# Mutating a nanobody against a DUF7716 protein

The starting design was a 118-residue nanobody modelled against a DUF7716 domain-containing protein from Eubacteriales.

Target sequence, possibly a single domain: MELRKATTLREIFGYIRELYLTSGETAVYLDNGWCVYSADESLGLDSVCYADVYPDIDDDDNEIPSPFVTEHGLCLYATDENIQDTITGCLHQKSNASEEEMLQALEYYIENDTFMVLNP

Starting nanobody: QVQLQESGGGLVQAGGSLRLSCAASGYTSSILLTGWYRQAPGKEREFVAAIDRSGRLIYADSVKGRFTISRDNAKNTVYLQMNSLKPEDTAVYYCAAVTTPGILPDYWGQGTQVTVSS

Co-folded model of the target and the binder:
């Protein structure tokens, strides 16, 4: 995952799909330690977002965002695990799942803490 | 810079157990993921298990349910508990660390031999 580069959920989903197809599900989870950040609370597939590291935790258990996240006024949208679990779950159900289906499933997962059943 | 040192390898009978240790030193705050790879003679190095900064555990299918990875943050040490060992688990086991998001480790230990006799 490339950090601190302007990207989109469409590009991130495509990257994870390609990693899954070329190197398998384990490789998807081995590329970790990143979150997706955005200035907006809601993202479409083509909305601008950024990958960056998890927030640090200080001695008082406060989250300390990276300098990049702070400087750009970004909020955490989703963790690597949220995205990885969603995409692998979609591809298990439907090997040709679309990016639109992946976005719907991600938003469902974030809201409900469970996986969405896709249409065949 | 990160340095990794494995220990705990040896000879064990099939069905037995071993515990591998990987002590990390240097710039350990940069580590995103620490894991174990293994390489049998004449084969490519393969992923075994990993633990990330948040404590998420990742296992290869071939070891799931038999191997357990864990971490002691105070010692900067990652452990691989290997139970129900099979002759097929015979390999050199390498500790590895990822410091930049990607599928390949940046840092490797020297390796420790595990030999499982039938």

Numbering runs sequentially along each chain rather than by an antibody scheme. The nanobody's Leu33 (CDR1), Phe47 (framework) and Ile58 (CDR2) gathered around the target's helical Leu30. CDR2's Arg56 lay against target Tyr29 and Glu81 and hydrogen-bonded to Gln84. In CDR3, Pro101 rested on target Met1 and Leu3, the Gly102 backbone bonded to target Asp31, and Ile103 met target Leu19 and Ala27.

Every structure and binding outcome here was computed, not measured.

## P101V/G102R

P101V/G102R made a poorer predicted binder than the starting design, and the nanobody could not be placed reliably. Replacing CDR3's rigid proline and flexible glycine together may have reshaped the stretch that met target Met1, Leu3 and Asp31.

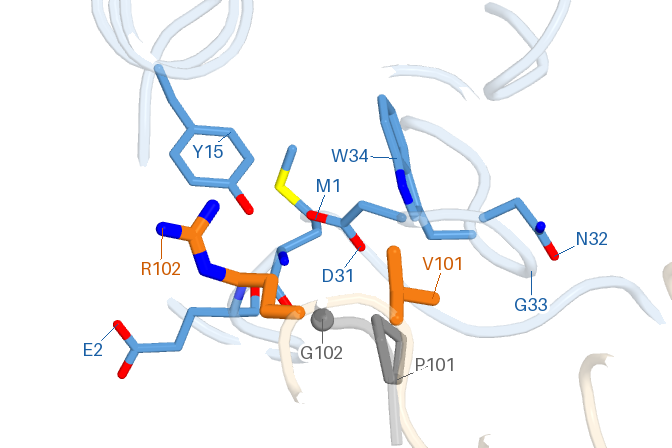
P101V/G102R on the earlier pose near target Met1 and Asp31, with old side chains gray, new ones orange and target residues blue. The close-ups each come from a single predicted structure, whose polar contacts are dashed; some don't hold up in repeat predictions, and the text doesn't count them.

## Y59A/P101I

Predicted affinity fell with Y59A/P101I. CDR2's Tyr59 had only grazed target Thr26, while Pro101 had covered target Met1 and Leu3. Isoleucine kept position 101 hydrophobic, but no dependable pose emerged to show which mutation mattered.

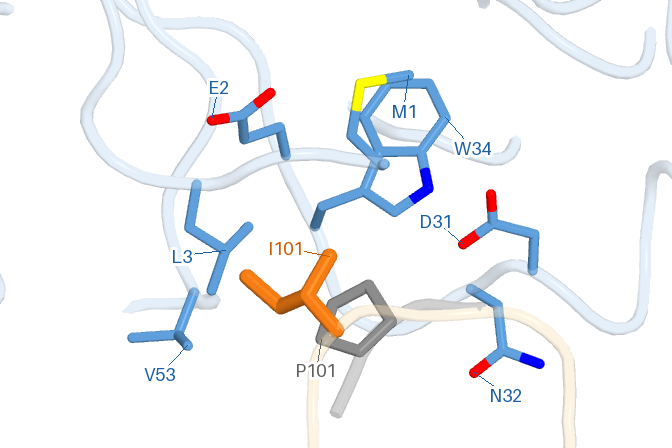
P101I on the earlier pose near target Met1 and Leu3.

## A50F/P101V

The A50F/P101V candidate was predicted to bind more weakly, with its placement uncertain. CDR2's Ala50 had just reached target Leu30, where a ring might be crowded, although losing Pro101 could equally have been responsible.

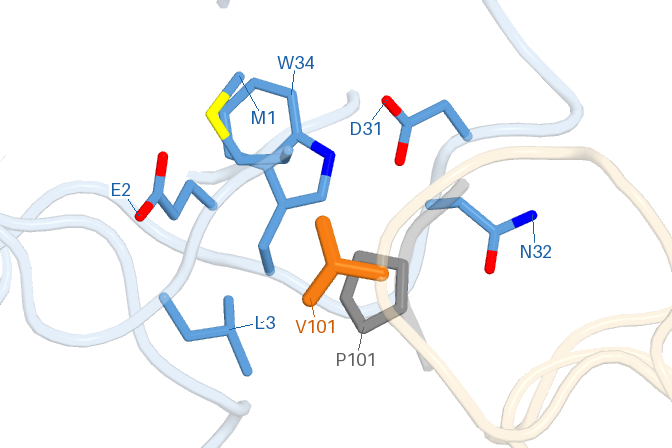
P101V on the earlier pose near target Met1 and Leu3.

## R56H/G102D

R56H/G102D came out behind in the prediction and gave no trustworthy pose. Histidine may have been too short to replace Arg56 at target Glu81 and Gln84, and Asp102 risked repulsion from target Asp31.

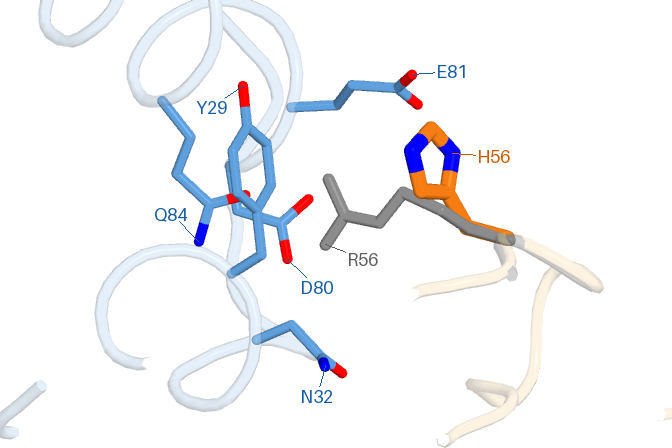
R56H on the earlier pose near target Tyr29, Glu81 and Gln84.

## S30R/D52R

Predicted affinity rose sharply with S30R/D52R, which became the running best. CDR1's Ser30 had lacked a steady partner, whereas Arg30 formed a salt bridge with target Asp56. CDR2's Asp52 had only brushed target Asn32, whereas Arg52 paired with the target's helical Glu81 and Asp85. Matching these acidic patches with positive charge probably drove the gain.

The pose also shifted. The nanobody's Leu32 reached target Tyr54 and its Arg53 backbone bonded to target Glu81, while Leu33 left target Leu30 and Gly102 released target Asp31.

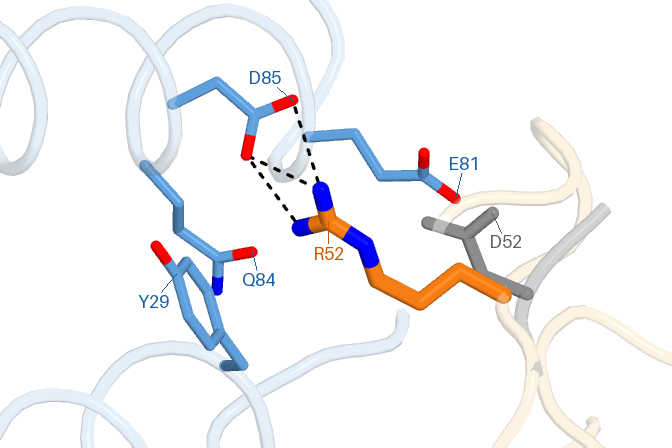
D52R near target Glu81 and Asp85, with the old binder laid onto the new pose.

## L32K/V98I

L32K/V98I was a far poorer predicted binder than the running best, and its pose was unresolved. CDR1's Leu32 had nestled against target Gly33 and Tyr54, an uncharged surface that may suit lysine badly. CDR3's Val98 had only skimmed target Asn32.

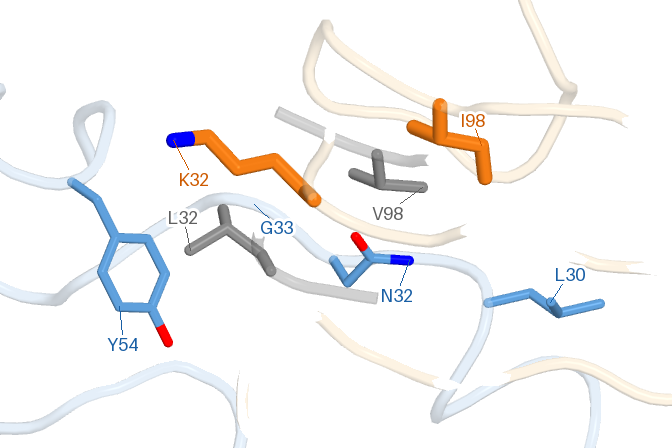
L32K/V98I near target Asn32, Gly33 and Tyr54.

## S29Y/R52D

With S29Y/R52D, predicted affinity dropped steeply and no reliable pose remained. Restoring Asp52 put an acid where arginine had paired with target Glu81 and Asp85, the likeliest cause. A bulky tyrosine at CDR1's position 29, previously at the edge of target Ile57, may have contributed.

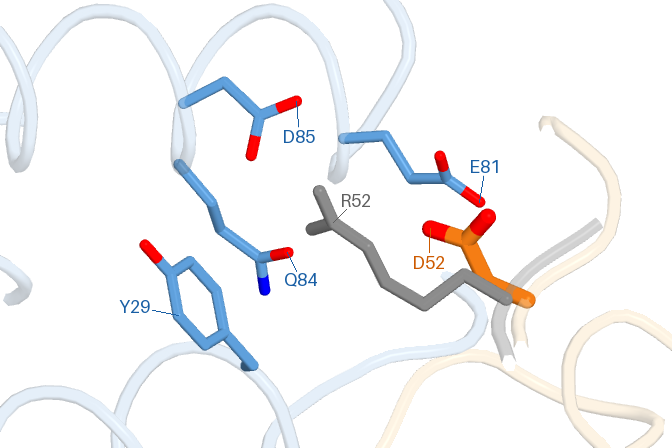
R52D on the earlier pose near target Glu81 and Asp85.

## S54D/T100L

S54D/T100L left predicted binding about the same and was not kept. CDR2's Ser54 had hydrogen-bonded to target Glu81, whereas Asp54 sat near the like charges of target Asp80 and Glu81. CDR3's Leu100 lost threonine's faint contact with target Asn32 and Gly33. Arg30 lost its salt bridge, but Arg52 gained one with target Asp80 and bonded to the target Tyr29 backbone, perhaps compensating.

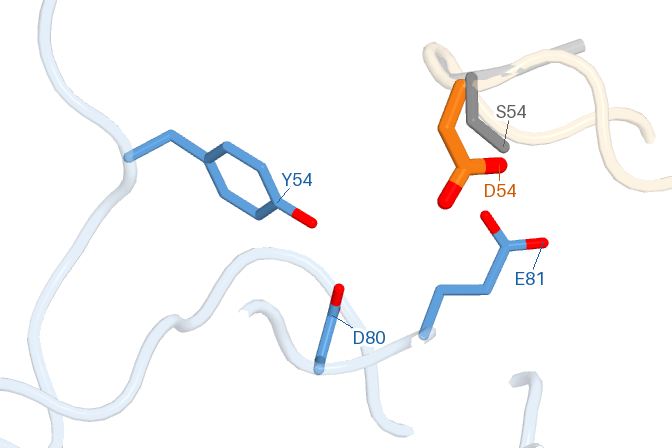
S54D near target Asp80 and Glu81, with the old binder laid onto the new pose.

## R52K/T100S

R52K/T100S was predicted to destabilize the complex. Lys52 still formed salt bridges, with target Asp80 and Glu81 rather than Glu81 and Asp85, while Ser100 found no steady partner. Leu32 lifted off target Gly33 and Tyr54, and the Arg53 backbone released target Glu81. Keeping the charge was thus not enough in this pairing.

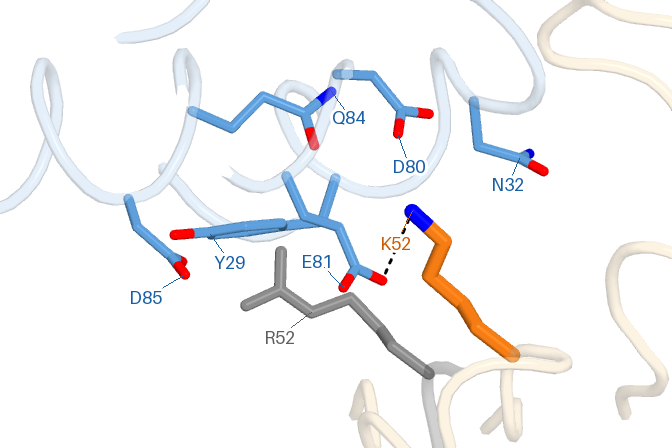
R52K near target Asp80, Glu81 and Asp85.

## S29T/S54N

The prediction put S29T/S54N behind the running best. Thr29, like serine, hardly met target Ile57. Asn54 held target Glu81 through a backbone hydrogen bond and also bonded to Asp85, while Arg56 exchanged target Tyr109 for Tyr29. These contacts did not explain the decline.

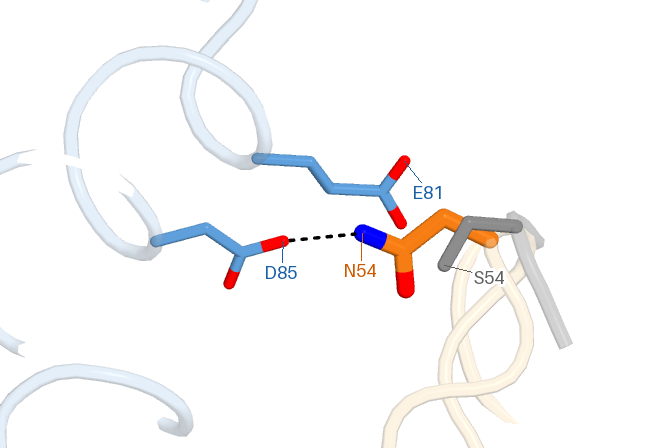
S54N near target Glu81 and Asp85.

## R30Y/S54N

R30Y/S54N was predicted to bind much more weakly. Tyr30 lay against target Ile57 and bonded to its backbone, but gave up the salt bridge to target Asp56. Asn54 behaved as in the previous candidate, so the steeper fall suggested that arginine suited position 30 better than tyrosine.

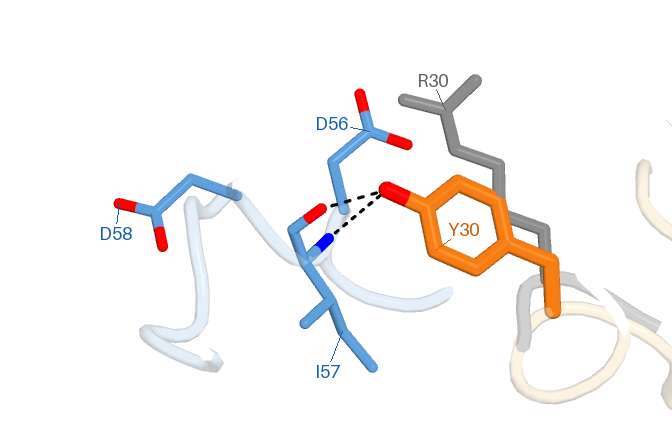
R30Y near target Asp56 and Ile57.

## R52N/R53N

Predicted affinity declined with R52N/R53N. Asn52 offered target Glu81 a hydrogen bond in place of arginine's salt bridges, and Asn53 lost the backbone bond to that residue. Arg30 and Leu32 also came away from their target partners. Removing positive charge from CDR2 probably weakened its attraction to the acidic helix.

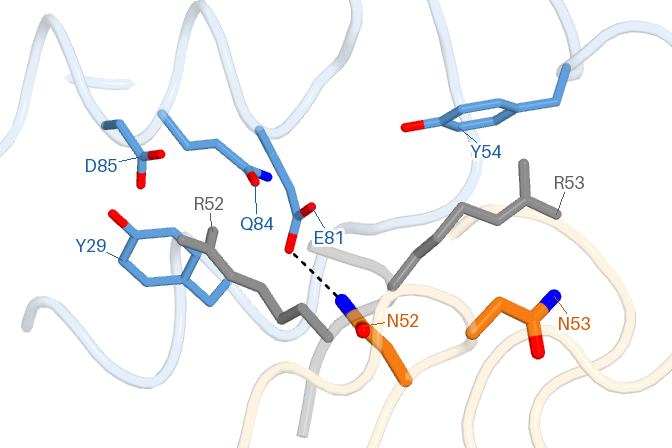
R52N/R53N near target Tyr54, Glu81 and Asp85.

## R53Y/S54T

R53Y/S54T came out ahead in the prediction and became the running best. Tyr53 lost the backbone bond to target Glu81 and only skirted target Ile57. Thr54 kept serine's hydrogen bond to target Glu81 and added packing against it, plausibly through its extra methyl group. Arg30 gained bonds to the backbone of target Tyr54 and Pro55, although Arg52 let go of target Asp85. Neither mutation could be credited alone.

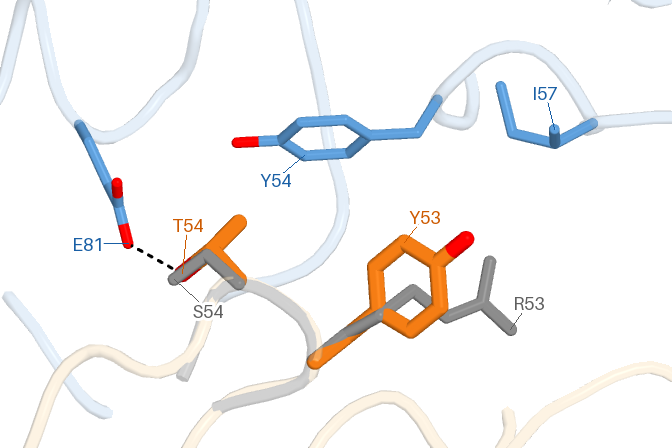
R53Y/S54T near target Tyr54, Ile57 and Glu81, with the old binder laid onto the new pose.

## P101A/G102K

P101A/G102K was predicted to destabilize the complex severely. Ala101 retained proline's contacts with target Leu3 and Gly33 but not Val53. Gly102 had hydrogen-bonded backbone to backbone with target Asn32, whereas Lys102 made only glancing contact there. Such a close approach probably left little room for a side chain.

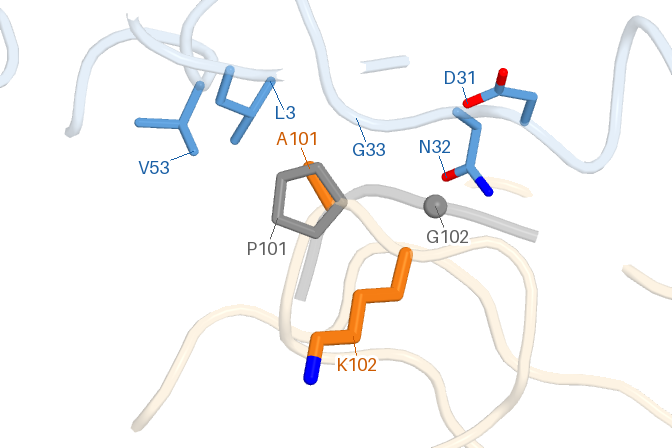
P101A/G102K near target Leu3, Asn32, Gly33 and Val53.

## Y53F/V98Q

Y53F/V98Q was predicted to bind more tightly and became the running best. Phe53 settled against target Tyr54, where tyrosine had only skirted Ile57. Gln98 turned valine's marginal contact with target Asn32 into a hydrogen bond. Ring packing and amide pairing plausibly outweighed the losses, which included Arg30's bond to the target Tyr54 backbone and Arg52's to the target Tyr29 backbone.

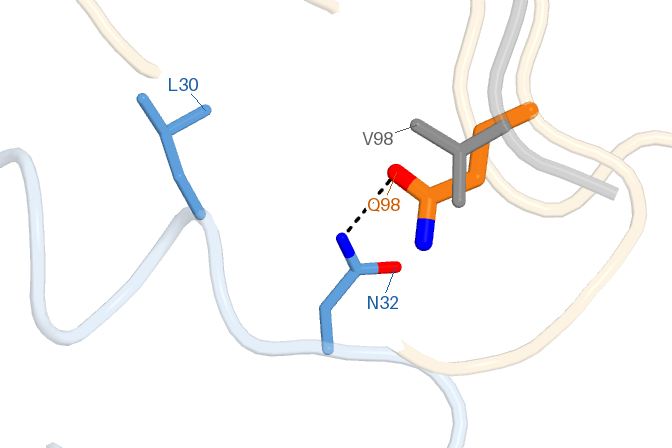
V98Q near target Leu30 and Asn32.

## L32A/G102E

L32A/G102E fell far behind in the prediction. Ala32 scarcely reached target Gly33, which leucine had covered. Glu102 lost glycine's backbone pairing with target Asn32 and brought an acid near target Asp31. Either change could account for the drop.

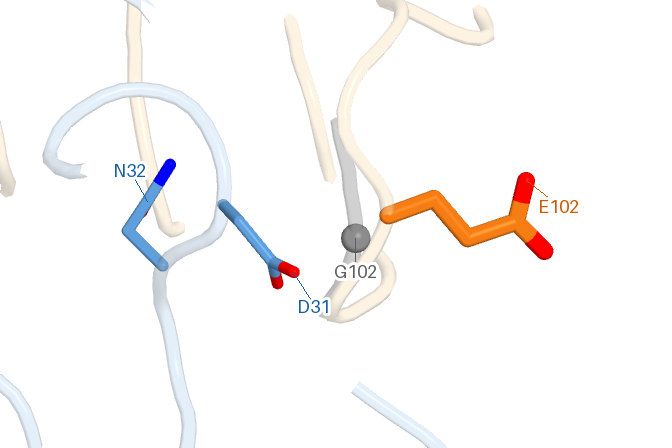
G102E near target Asp31 and Asn32.

## The final design

The best design overall carried S30R/D52R/R53F/S54T/V98Q. It was a far better predicted binder than the start, with a confidently modelled interface.

Final nanobody: QVQLQESGGGLVQAGGSLRLSCAASGYTSRILLTGWYRQAPGKEREFVAAIRFTGRLIYADSVKGRFTISRDNAKNTVYLQMNSLKPEDTAVYYCAAQTTPGILPDYWGQGTQVTVSS

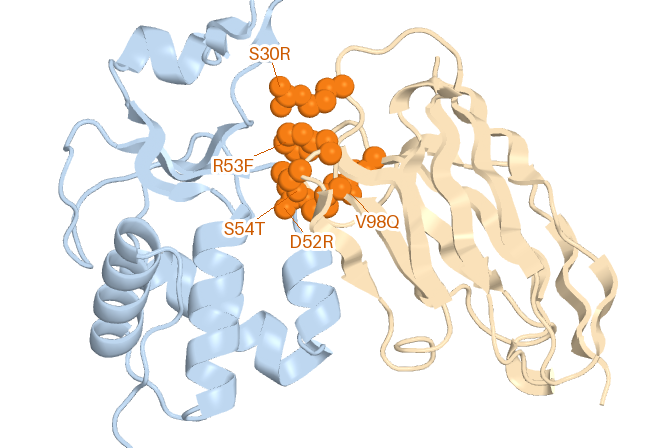
The final complex, with the target pale blue, the binder pale orange and side chains differing from the start as orange spheres.

## What this target wants

The predictions favored positive charge facing the target's acidic helix. The nanobody's Arg52 finally paired with target Asp80 and Glu81, and Arg56 with Glu81 and Asp85, while the small, polar Thr54 also held Glu81. Arginine was preferred at position 30 too, though it ended up bonding to the target Pro55 backbone rather than to Asp56.

Nonpolar side chains suited the neighboring surface: Phe47 and Ile58 around target Leu30, Leu32 on target Gly33, Phe53 on target Tyr54, and Pro101 on target Leu3, Gly33 and Val53. Target Asn32 was served by the Gln98 amide and the Gly102 backbone.

The predictions argued against replacing Arg52, especially with an acid, and against shrinking or charging Leu32, putting asparagine at 54, or altering Pro101 or Gly102. Since mutations always came in pairs, each of these single-position preferences remains an inference.